# Mutating an antibody against a prenyltransferase alpha subunit

The target is protein farnesyltransferase/geranylgeranyltransferase type-1 subunit alpha, from Neoptera.

Target sequence: MNTQKNYQVWHHRRVVVEWLNDPEDELNITAEVLEIDAKNYHAWQHRQWVVHTFGLFENELDYVTKLLNEDVRNNSAWNQRYFVLSNISNFTANLIEKEIVYTISKIISVTKNESSWNYLRGLLLHSEHGLNHPITIKFCEELYDSGHRSPYLLAFLVDHAEEMIEKGDINKIKFLNLSLKLCKELGEEHDTIRQEYWKYLAKRIKESAQE

Starting antibody Fv, numbered sequentially along each chain: VH: EVQLQQSGPELVKPGASVKMSCKASGYTVLIYGLHWVKQKPGQGLEWIGYINFYDGYTKYNEKFKGKATLTSDKSSSTAYMELSSLTSEDSAVYYCARLFGKDYWGQGTLVTVSA VL: DIVMTQSPATLSVTPGDRVSLSCRASQSIDDELHWYRQKSHESPRLLIKYANELESGIPSRFSGSGSGSDFTLSINSVEPEDVGVYYCQNHDGNIYTFGSGTKLEIK

Modelled complex:
Amino acid sequence: MNTQKNYQVWHHRRVVVEWLNDPEDELNITAEVLEIDAKNYHAWQHRQWVVHTFGLFENELDYVTKLLNEDVRNNSAWNQRYFVLSNISNFTANLIEKEIVYTISKIISVTKNESSWNYLRGLLLHSEHGLNHPITIKFCEELYDSGHRSPYLLAFLVDHAEEMIEKGDINKIKFLNLSLKLCKELGEEHDTIRQEYWKYLAKRIKESAQE
Amino acid sequence: EVQLQQSGPELVKPGASVKMSCKASGYTVLIYGLHWVKQKPGQGLEWIGYINFYDGYTKYNEKFKGKATLTSDKSSSTAYMELSSLTSEDSAVYYCARLFGKDYWGQGTLVTVSA
Amino acid sequence: DIVMTQSPATLSVTPGDRVSLSCRASQSIDDELHWYRQKSHESPRLLIKYANELESGIPSRFSGSGSGSDFTLSINSVEPEDVGVYYCQNHDGNIYTFGSGTKLEIK
């Protein structure tokens, strides 16, 4: 049955749950739907509404962690993790640090997993350090020194270098040279499909550093 | 610097269990999980499993499910492996290792199962 | 499961010889191939990572090549201290596989 994708059916369930003030079946029903189709937009939207409306965030973090242990590439599960953590607490420095460590452990498990890297970036937007967070940079440097050359790592390091240049860091010449080197490596070897983008970015970074 | 210090040799009887430890020191232990590797005398390396310190997640080689149990204590930075229902086939050196980025290996724990 | 097959099982050489050790994966693993050497009564030591990246502190006489499913470790002038067993290794999703090993001996 394709009732799983019918907006009107999900909307009706929401109305009934609100009227009864009883979410008991909704987490199980959405979980069953998501087991069949992990990217079902309506099921995730309904689940988020239930979790938020009834304050079920702690149980939801356990559910998300289970999904990520089953499939670390499940981007919807990473999105749900962000949803849960943003509602349990504001992004405090302590929460951000704990989540960085968790996310890095999942990157280590599958180093070329775009979803894990995207979550890390989204998390760091809430840090006062941004892409310069000490734990993250230390990890990225160790990963690079180990010989790892995925486009996600290299792109992260380019963006980090760009942030340092924009802040006027005393070592901005070093970061300029690093960013240009990595853009070249990305365009010529590690992300050749996007070669023209990396050439454009290198040019932009040169022009910006002269200002 | 990361260092992995394993517990000392064990002499055990068939049918018993043994629990060995691997204490990690150095920064970022919690980020890098630990692996366990078996090596019988004169034989090759055999991967047993992996444990993540942060959330206790484990992954086992199917051959060792039911034989090996991996646990960890985050506060002491110590990982443990328990081998159950020991037989002579379990007589080996057991290594713990960090096998990501720069590799670090423990010195090995010799387990001898003797009737 | 990925199976890593190494050949030869044993290689007897004279110091100064150039040698090549083979590792074949049962399916493509891109460059996710690492080489270890284990000397008698010691822990394994990483020599080469990502098929061709020489680990810090390893002599330049060691090199690695290959991608996909066929990989080679080369020693361009074997020295007596190179005696030991050489293993290739791959990992994916926290599952690790070691090859069967090649024993390097001096005649």

All structures and binding changes here are computed predictions, not measurements.

## Light-chain glutamate 32 to tyrosine

Glu32 grazes target Thr111 and Lys112. Should we expect tyrosine to improve the binder?

Prediction: No, expect a decline. The mutant cannot be placed reliably, so the cause is unclear. The starting design remains the current lead.

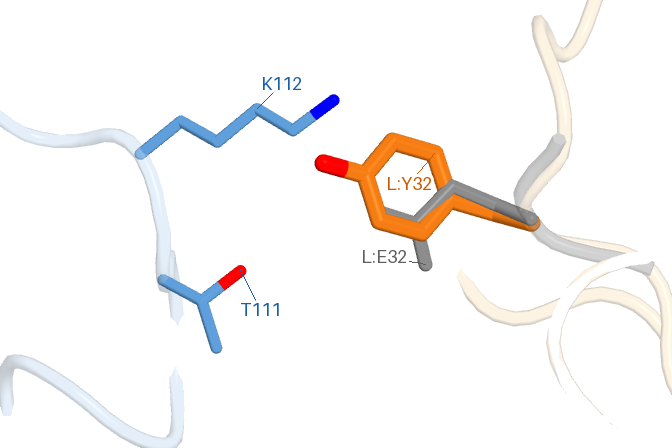
Light-chain glutamate 32 (gray) to tyrosine (orange), overlaid on the earlier pose near target Thr111 and Lys112 (blue). These views use one predicted model apiece and draw its polar contacts as dashes; some don't hold up in repeat predictions, and the text doesn't count them.

## Heavy-chain glycine 101 to leucine, light-chain asparagine 94 to isoleucine

Gly101 brushes target Ser146, while Asn94 packs against and hydrogen-bonds to target Ser109. Does replacing them undermine the current lead?

Prediction: No, it builds on it, and both mutations carry forward. Leu101 meets target Glu142 and Leu143, and Ile94 still touches Ser109. Added hydrophobic packing may outweigh losing the hydrogen bond and light-chain Tyr50's contact with target His148.

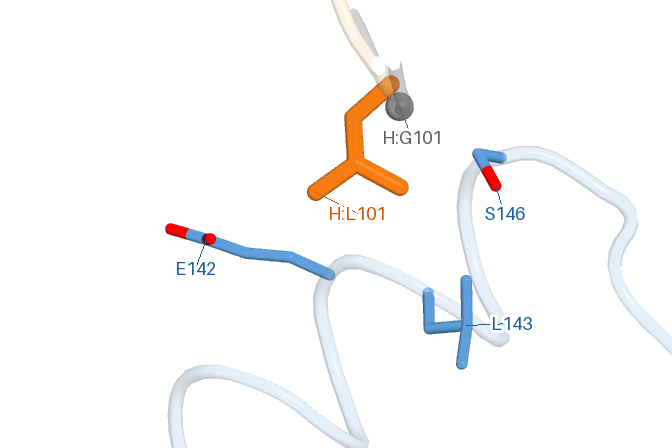
Heavy-chain glycine 101 to leucine, with target Glu142, Leu143 and Ser146.

## Light-chain glutamate 32 to aspartate

Glu32 just reaches target Lys112. Is a shorter acid an improvement?

Prediction: No, roughly equal, and it is set aside. Asp32 makes no lasting contact, while light-chain Tyr50 regains target His148. There was probably little to lose.

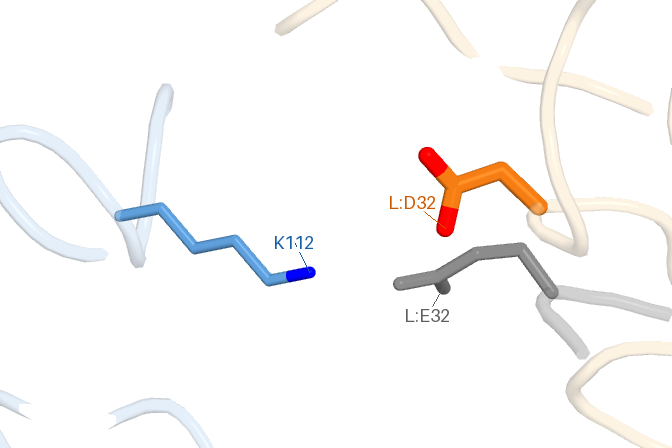
Light-chain glutamate 32 to aspartate, with target Lys112.

## Heavy-chain tyrosine 32 to glycine, light-chain tyrosine 50 to phenylalanine

Tyr32 rests against target Ile108 and hydrogen-bonds to Glu142; Tyr50 covers target Ser146 and Gly147. Does this mutant gain binding?

Prediction: No, it loses heavily. No dependable pose emerges. Deleting Tyr32's side chain is a plausible cause, but the two effects cannot be separated.

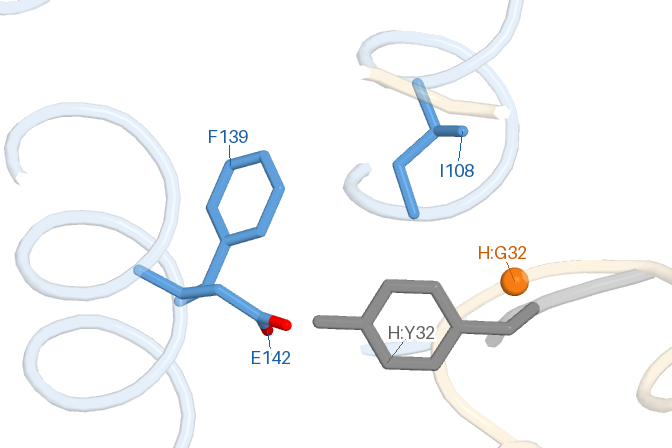
Heavy-chain tyrosine 32 to glycine, with target Ile108, Phe139 and Glu142.

## Light-chain isoleucine 94 to serine

Ile94 sits against target Ser109. Is serine better, worse or the same?

Prediction: Far worse. Ser94 loses steady contact and the antibody shifts, breaking heavy-chain contacts with target Lys98, Val101 and Tyr102. Isoleucine's bulk may help seat the whole antibody.

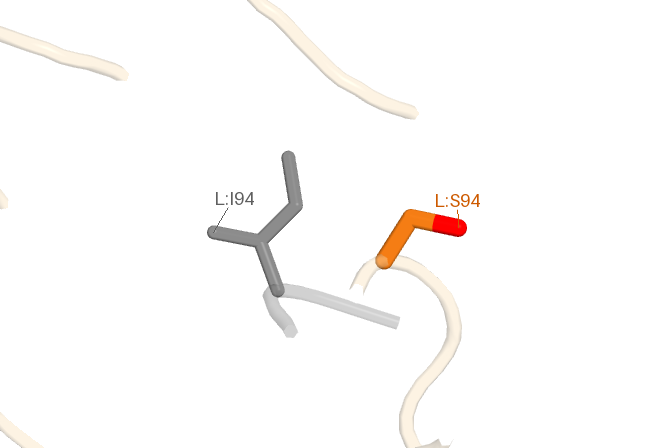
Light-chain isoleucine 94 to serine, with the old binder overlaid on the new pose.

## Light-chain glutamate 53 to lysine

Glu53 skims target Ser146 and Gly147. Should we expect reversing its charge to help?

Prediction: Yes, improvement is expected, and Lys53 joins the current lead. It only grazes target Gly147, so contacts do not explain the gain.

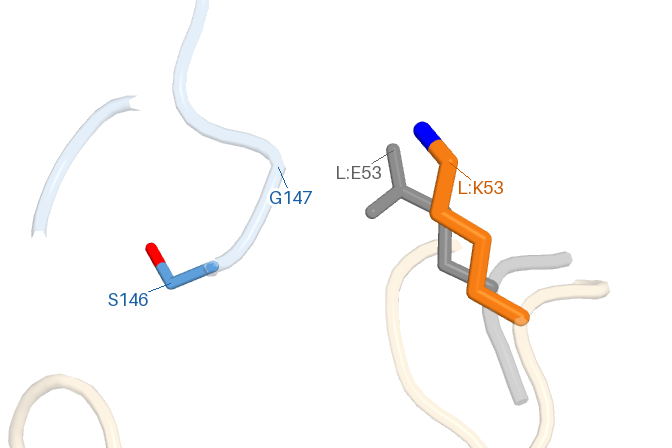
Light-chain glutamate 53 to lysine, with target Ser146 and Gly147.

## Heavy-chain tyrosine 54 to asparagine

Tyr54 lies against target Val101 and Tyr102 and hydrogen-bonds to the Lys98 backbone. Does asparagine undermine the current lead?

Prediction: No, it improves on it and is kept. Asn54 retains only the contact with target Tyr102. A smaller side chain may fit more comfortably, though the contacts reveal no advantage.

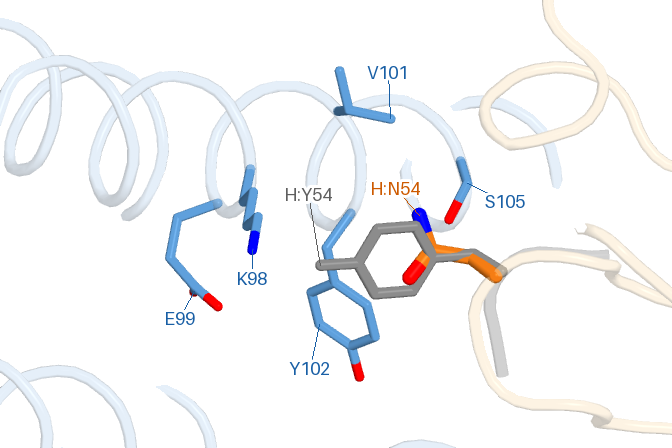
Heavy-chain tyrosine 54 to asparagine, with target Lys98, Val101 and Tyr102.

## Heavy-chain isoleucine 31 to phenylalanine

Ile31 leans on target Val101. Is phenylalanine a gain-of-binding mutation?

Prediction: No, binding drops sharply. The ring reaches target Ile104, Ile135 and Phe139, and other residues gain contacts too. However, heavy-chain Asp55 loses its hydrogen bond to target Asn69, heavy-chain Phe100 leaves target Phe139, and light-chain Lys53 leaves target Gly147. The extra bulk probably displaces more useful interactions.

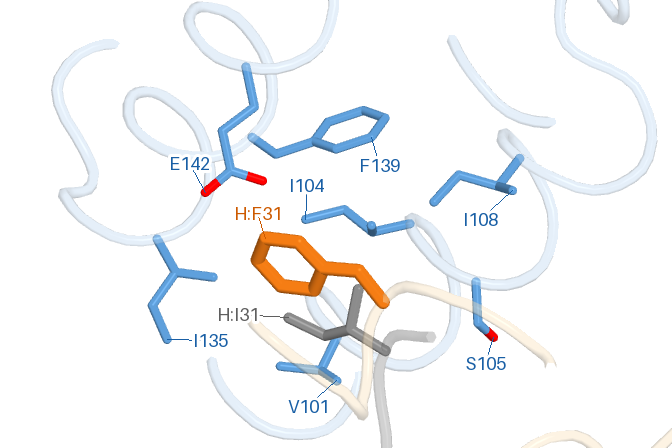
Heavy-chain isoleucine 31 to phenylalanine, with target Val101, Ile104, Ile135 and Phe139.

## Heavy-chain tyrosine 32 to phenylalanine, asparagine 54 to aspartate, aspartate 55 to tyrosine and leucine 101 to isoleucine

Tyr32 contacts target Ile108 and Glu142, and Leu101 meets target Glu142 and Leu143. Asn54 and Asp55 touch target Tyr102; Asp55 also hydrogen-bonds to target Asn69 and salt-bridges Lys106. Is the mutant better, worse or the same?

Prediction: Much worse. Phe32, Tyr55 and Ile101 still pack, but Asp54 disengages. The salt bridge disappears, along with hydrogen bonds to target Glu142, Asn69 and, from heavy-chain Asn52, Ser105. These polar losses likely matter, though no single mutation can be blamed.

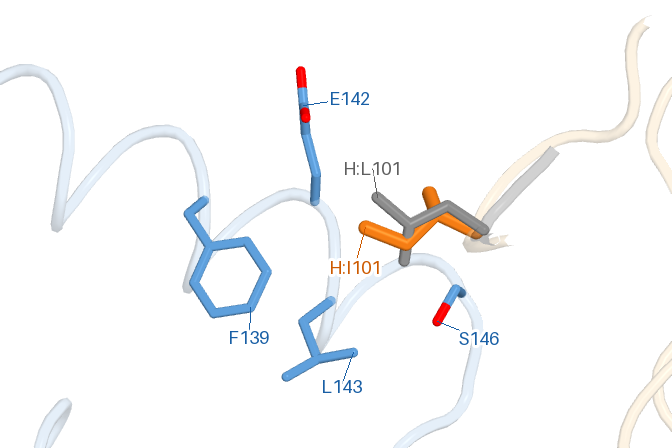
Heavy-chain leucine 101 to isoleucine, with target Glu142, Leu143 and Ser146.

## Heavy-chain leucine 30 to isoleucine and tyrosine 32 to arginine, light-chain tyrosine 50 to leucine and glycine 93 to histidine

Leu30 brushes target Val101 and Ser105, and Gly93 skims target Ser109 and Val110. Tyr32 holds target Ile108 and Glu142, while Tyr50 spans target Ser146 through His148. Should we expect improvement?

Prediction: No, expect a steep decline. Removing two aromatic rings may cost packing, but the pose is too uncertain to tell.

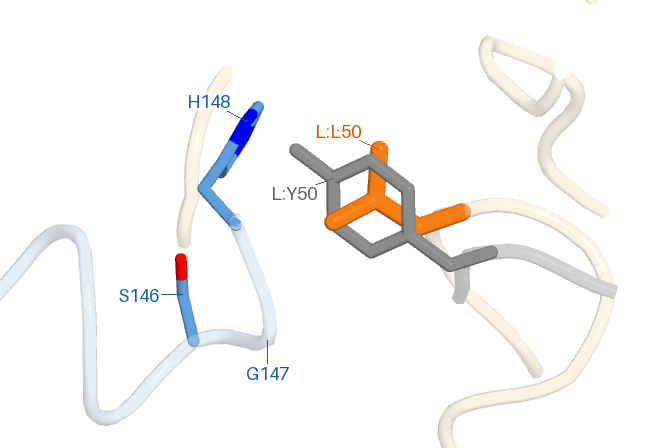
Light-chain tyrosine 50 to leucine, with target Ser146, Gly147 and His148.

## Heavy-chain threonine 28 to asparagine, light-chain glutamate 32 to aspartate, aspartate 92 to glutamate and glycine 93 to aspartate

Thr28 and Asp92 lack stable contacts, Glu32 now salt-bridges target Lys112, and Gly93 grazes target Ser109 and Val110. Do these mutations undermine the current lead?

Prediction: No, they build on it, and all four carry forward. Asp93 salt-bridges target Arg73 and packs against Val110, while Asp32 keeps the bridge to target Lys112. Asn28 brushes target Val101, and Glu92 stays unengaged. The new charge pair may help, but it is never tested alone.

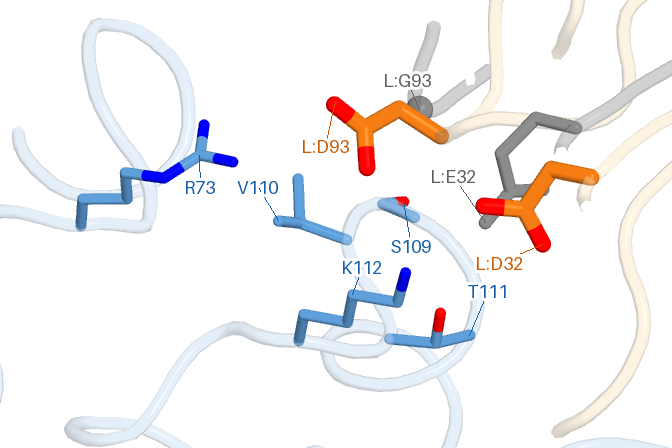
Light-chain glycine 93 and glutamate 32 to aspartate, with target Arg73, Val110 and Lys112.

## Heavy-chain tyrosine 57 to phenylalanine, light-chain tyrosine 50 to lysine

Tyr57 rests on target Asn69, and Tyr50 covers target Ser146 through His148. Does this mutant gain binding?

Prediction: No, the effect is neutral, and the current lead stays. Phe57 keeps its contact, suggesting the hydroxyl is dispensable. Lys50 holds only target His148, which heavy-chain Phe100 now also reaches, perhaps compensating.

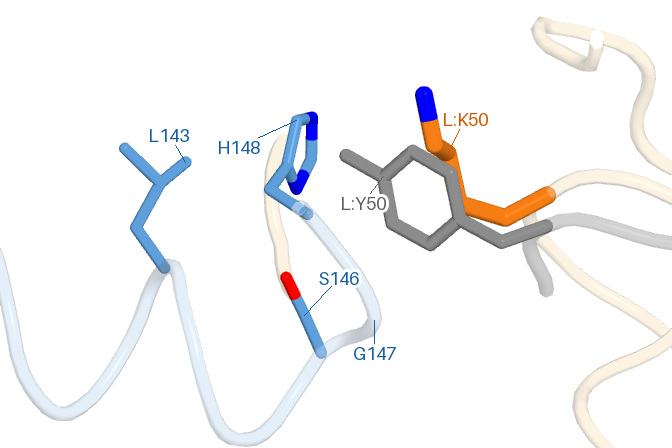
Light-chain tyrosine 50 to lysine, with target Ser146, Gly147 and His148.

## Heavy-chain tyrosine 32 to aspartate, light-chain tyrosine 50 to tryptophan

Tyr32 now touches target Ile108 without its earlier hydrogen bond; Tyr50 still spans target Ser146 through His148. Is this pair better, worse or the same?

Prediction: About the same, so neither is kept. Both replacements preserve the packing, and Trp50 adds a hydrogen bond to target Ser146. Heavy-chain position 32 apparently needs no ring in this combination.

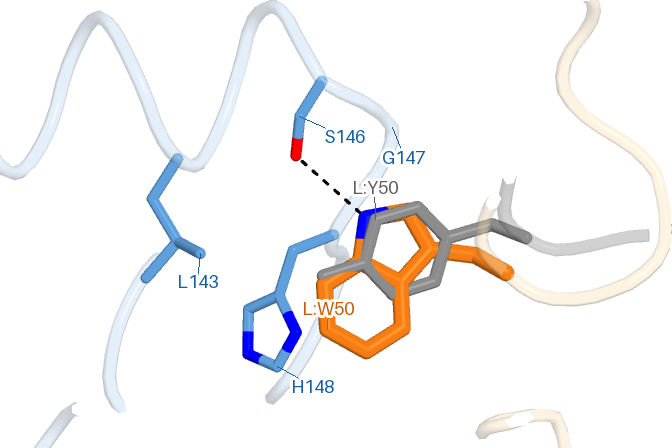
Light-chain tyrosine 50 to tryptophan, with target Ser146, Gly147 and His148.

## Heavy-chain asparagine 52 to methionine, light-chain tyrosine 50 to phenylalanine

Asn52 hydrogen-bonds to target Ser105, and Tyr50 lies along target Ser146 through His148. Are less polar replacements an improvement?

Prediction: No, a step backward. Met52 trades the hydrogen bond for packing against target Ser105 and Lys106, and Phe50 loses target His148. Heavy-chain Asn54 and Asp55 release target Tyr102, and Asp55 also leaves target Thr65. Methionine may disturb its loop, though either mutation could be responsible.

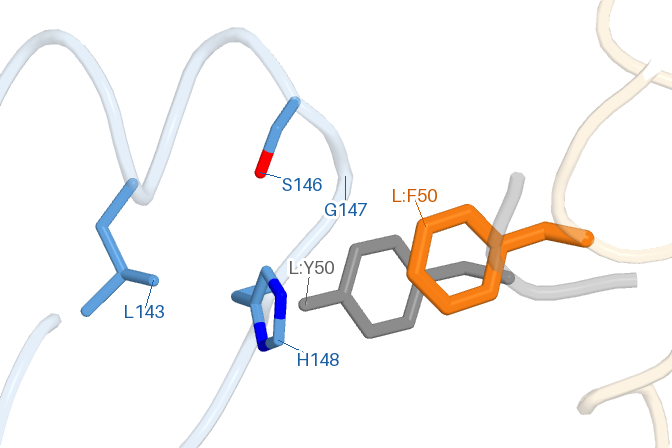
Light-chain tyrosine 50 to phenylalanine, with target Ser146, Gly147 and His148.

## Heavy-chain tyrosine 57 to aspartate

Tyr57 sits against target Asn69. Should we expect an acid here to help?

Prediction: No, expect no meaningful change, and Tyr57 stays. Asp57 keeps the contact and salt-bridges target Lys106, while heavy-chain Lys59 hydrogen-bonds to the target's Asn69 backbone. The bridge may add little because heavy-chain Asp55 already pairs with Lys106.

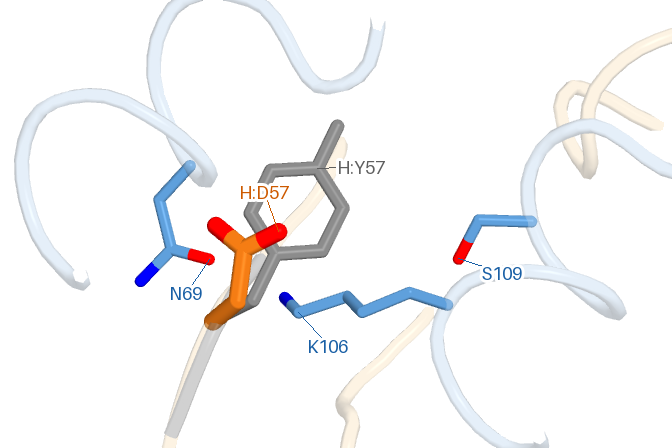
Heavy-chain tyrosine 57 to aspartate, with target Asn69, Lys106 and Ser109.

## The resulting design

The best design combines heavy-chain Asn28, Asn54 and Leu101 with light-chain Asp32, Lys53, Glu92, Asp93 and Ile94. It is predicted to bind far better than the start, with a confidently modelled interface.

Final sequence: VH: EVQLQQSGPELVKPGASVKMSCKASGYNVLIYGLHWVKQKPGQGLEWIGYINFNDGYTKYNEKFKGKATLTSDKSSSTAYMELSSLTSEDSAVYYCARLFLKDYWGQGTLVTVSA VL: DIVMTQSPATLSVTPGDRVSLSCRASQSIDDDLHWYRQKSHESPRLLIKYANKLESGIPSRFSGSGSGSDFTLSINSVEPEDVGVYYCQNHEDIIYTFGSGTKLEIK

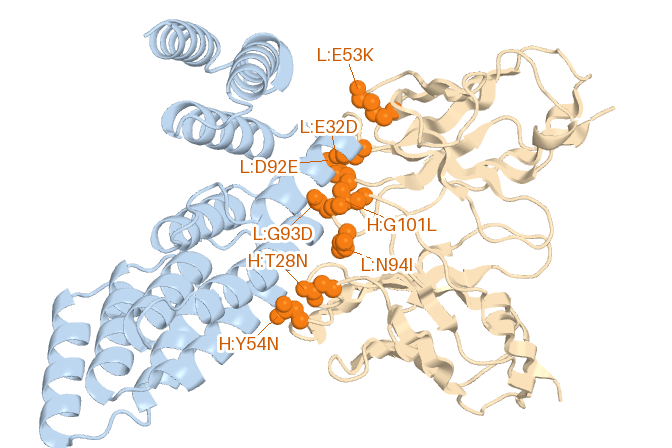
The final complex, with the target pale blue, the binder pale orange and mutated side chains as orange spheres.

## What this target wants

The predictions favor hydrophobic packing at the center: heavy-chain Phe100 and Leu101 around target Ile108, Phe139 and Leu143, light-chain Ile94 against target Ile108 and Ser109, and heavy-chain Ile31 on target Val101. Heavy-chain Tyr32 and light-chain Tyr50 add packing, though both tolerate some replacements.

Around that center, they favor compact polar side chains: heavy-chain Asn52 and Asn54 at target Ser105 and Tyr102, heavy-chain Asp55 facing target Lys106, light-chain Asp30 and Asp32 facing target Lys112, and light-chain Asp93 facing target Arg73. Lysine is preferred over glutamate at light-chain 53.

They argue against phenylalanine at heavy-chain 31, tyrosine at light-chain 32 and serine at light-chain 94. Less certainly, they discourage glycine or arginine at heavy-chain 32 and losing the polar bonds at heavy-chain 52 and 55. Extra contacts alone do not ensure better predicted binding.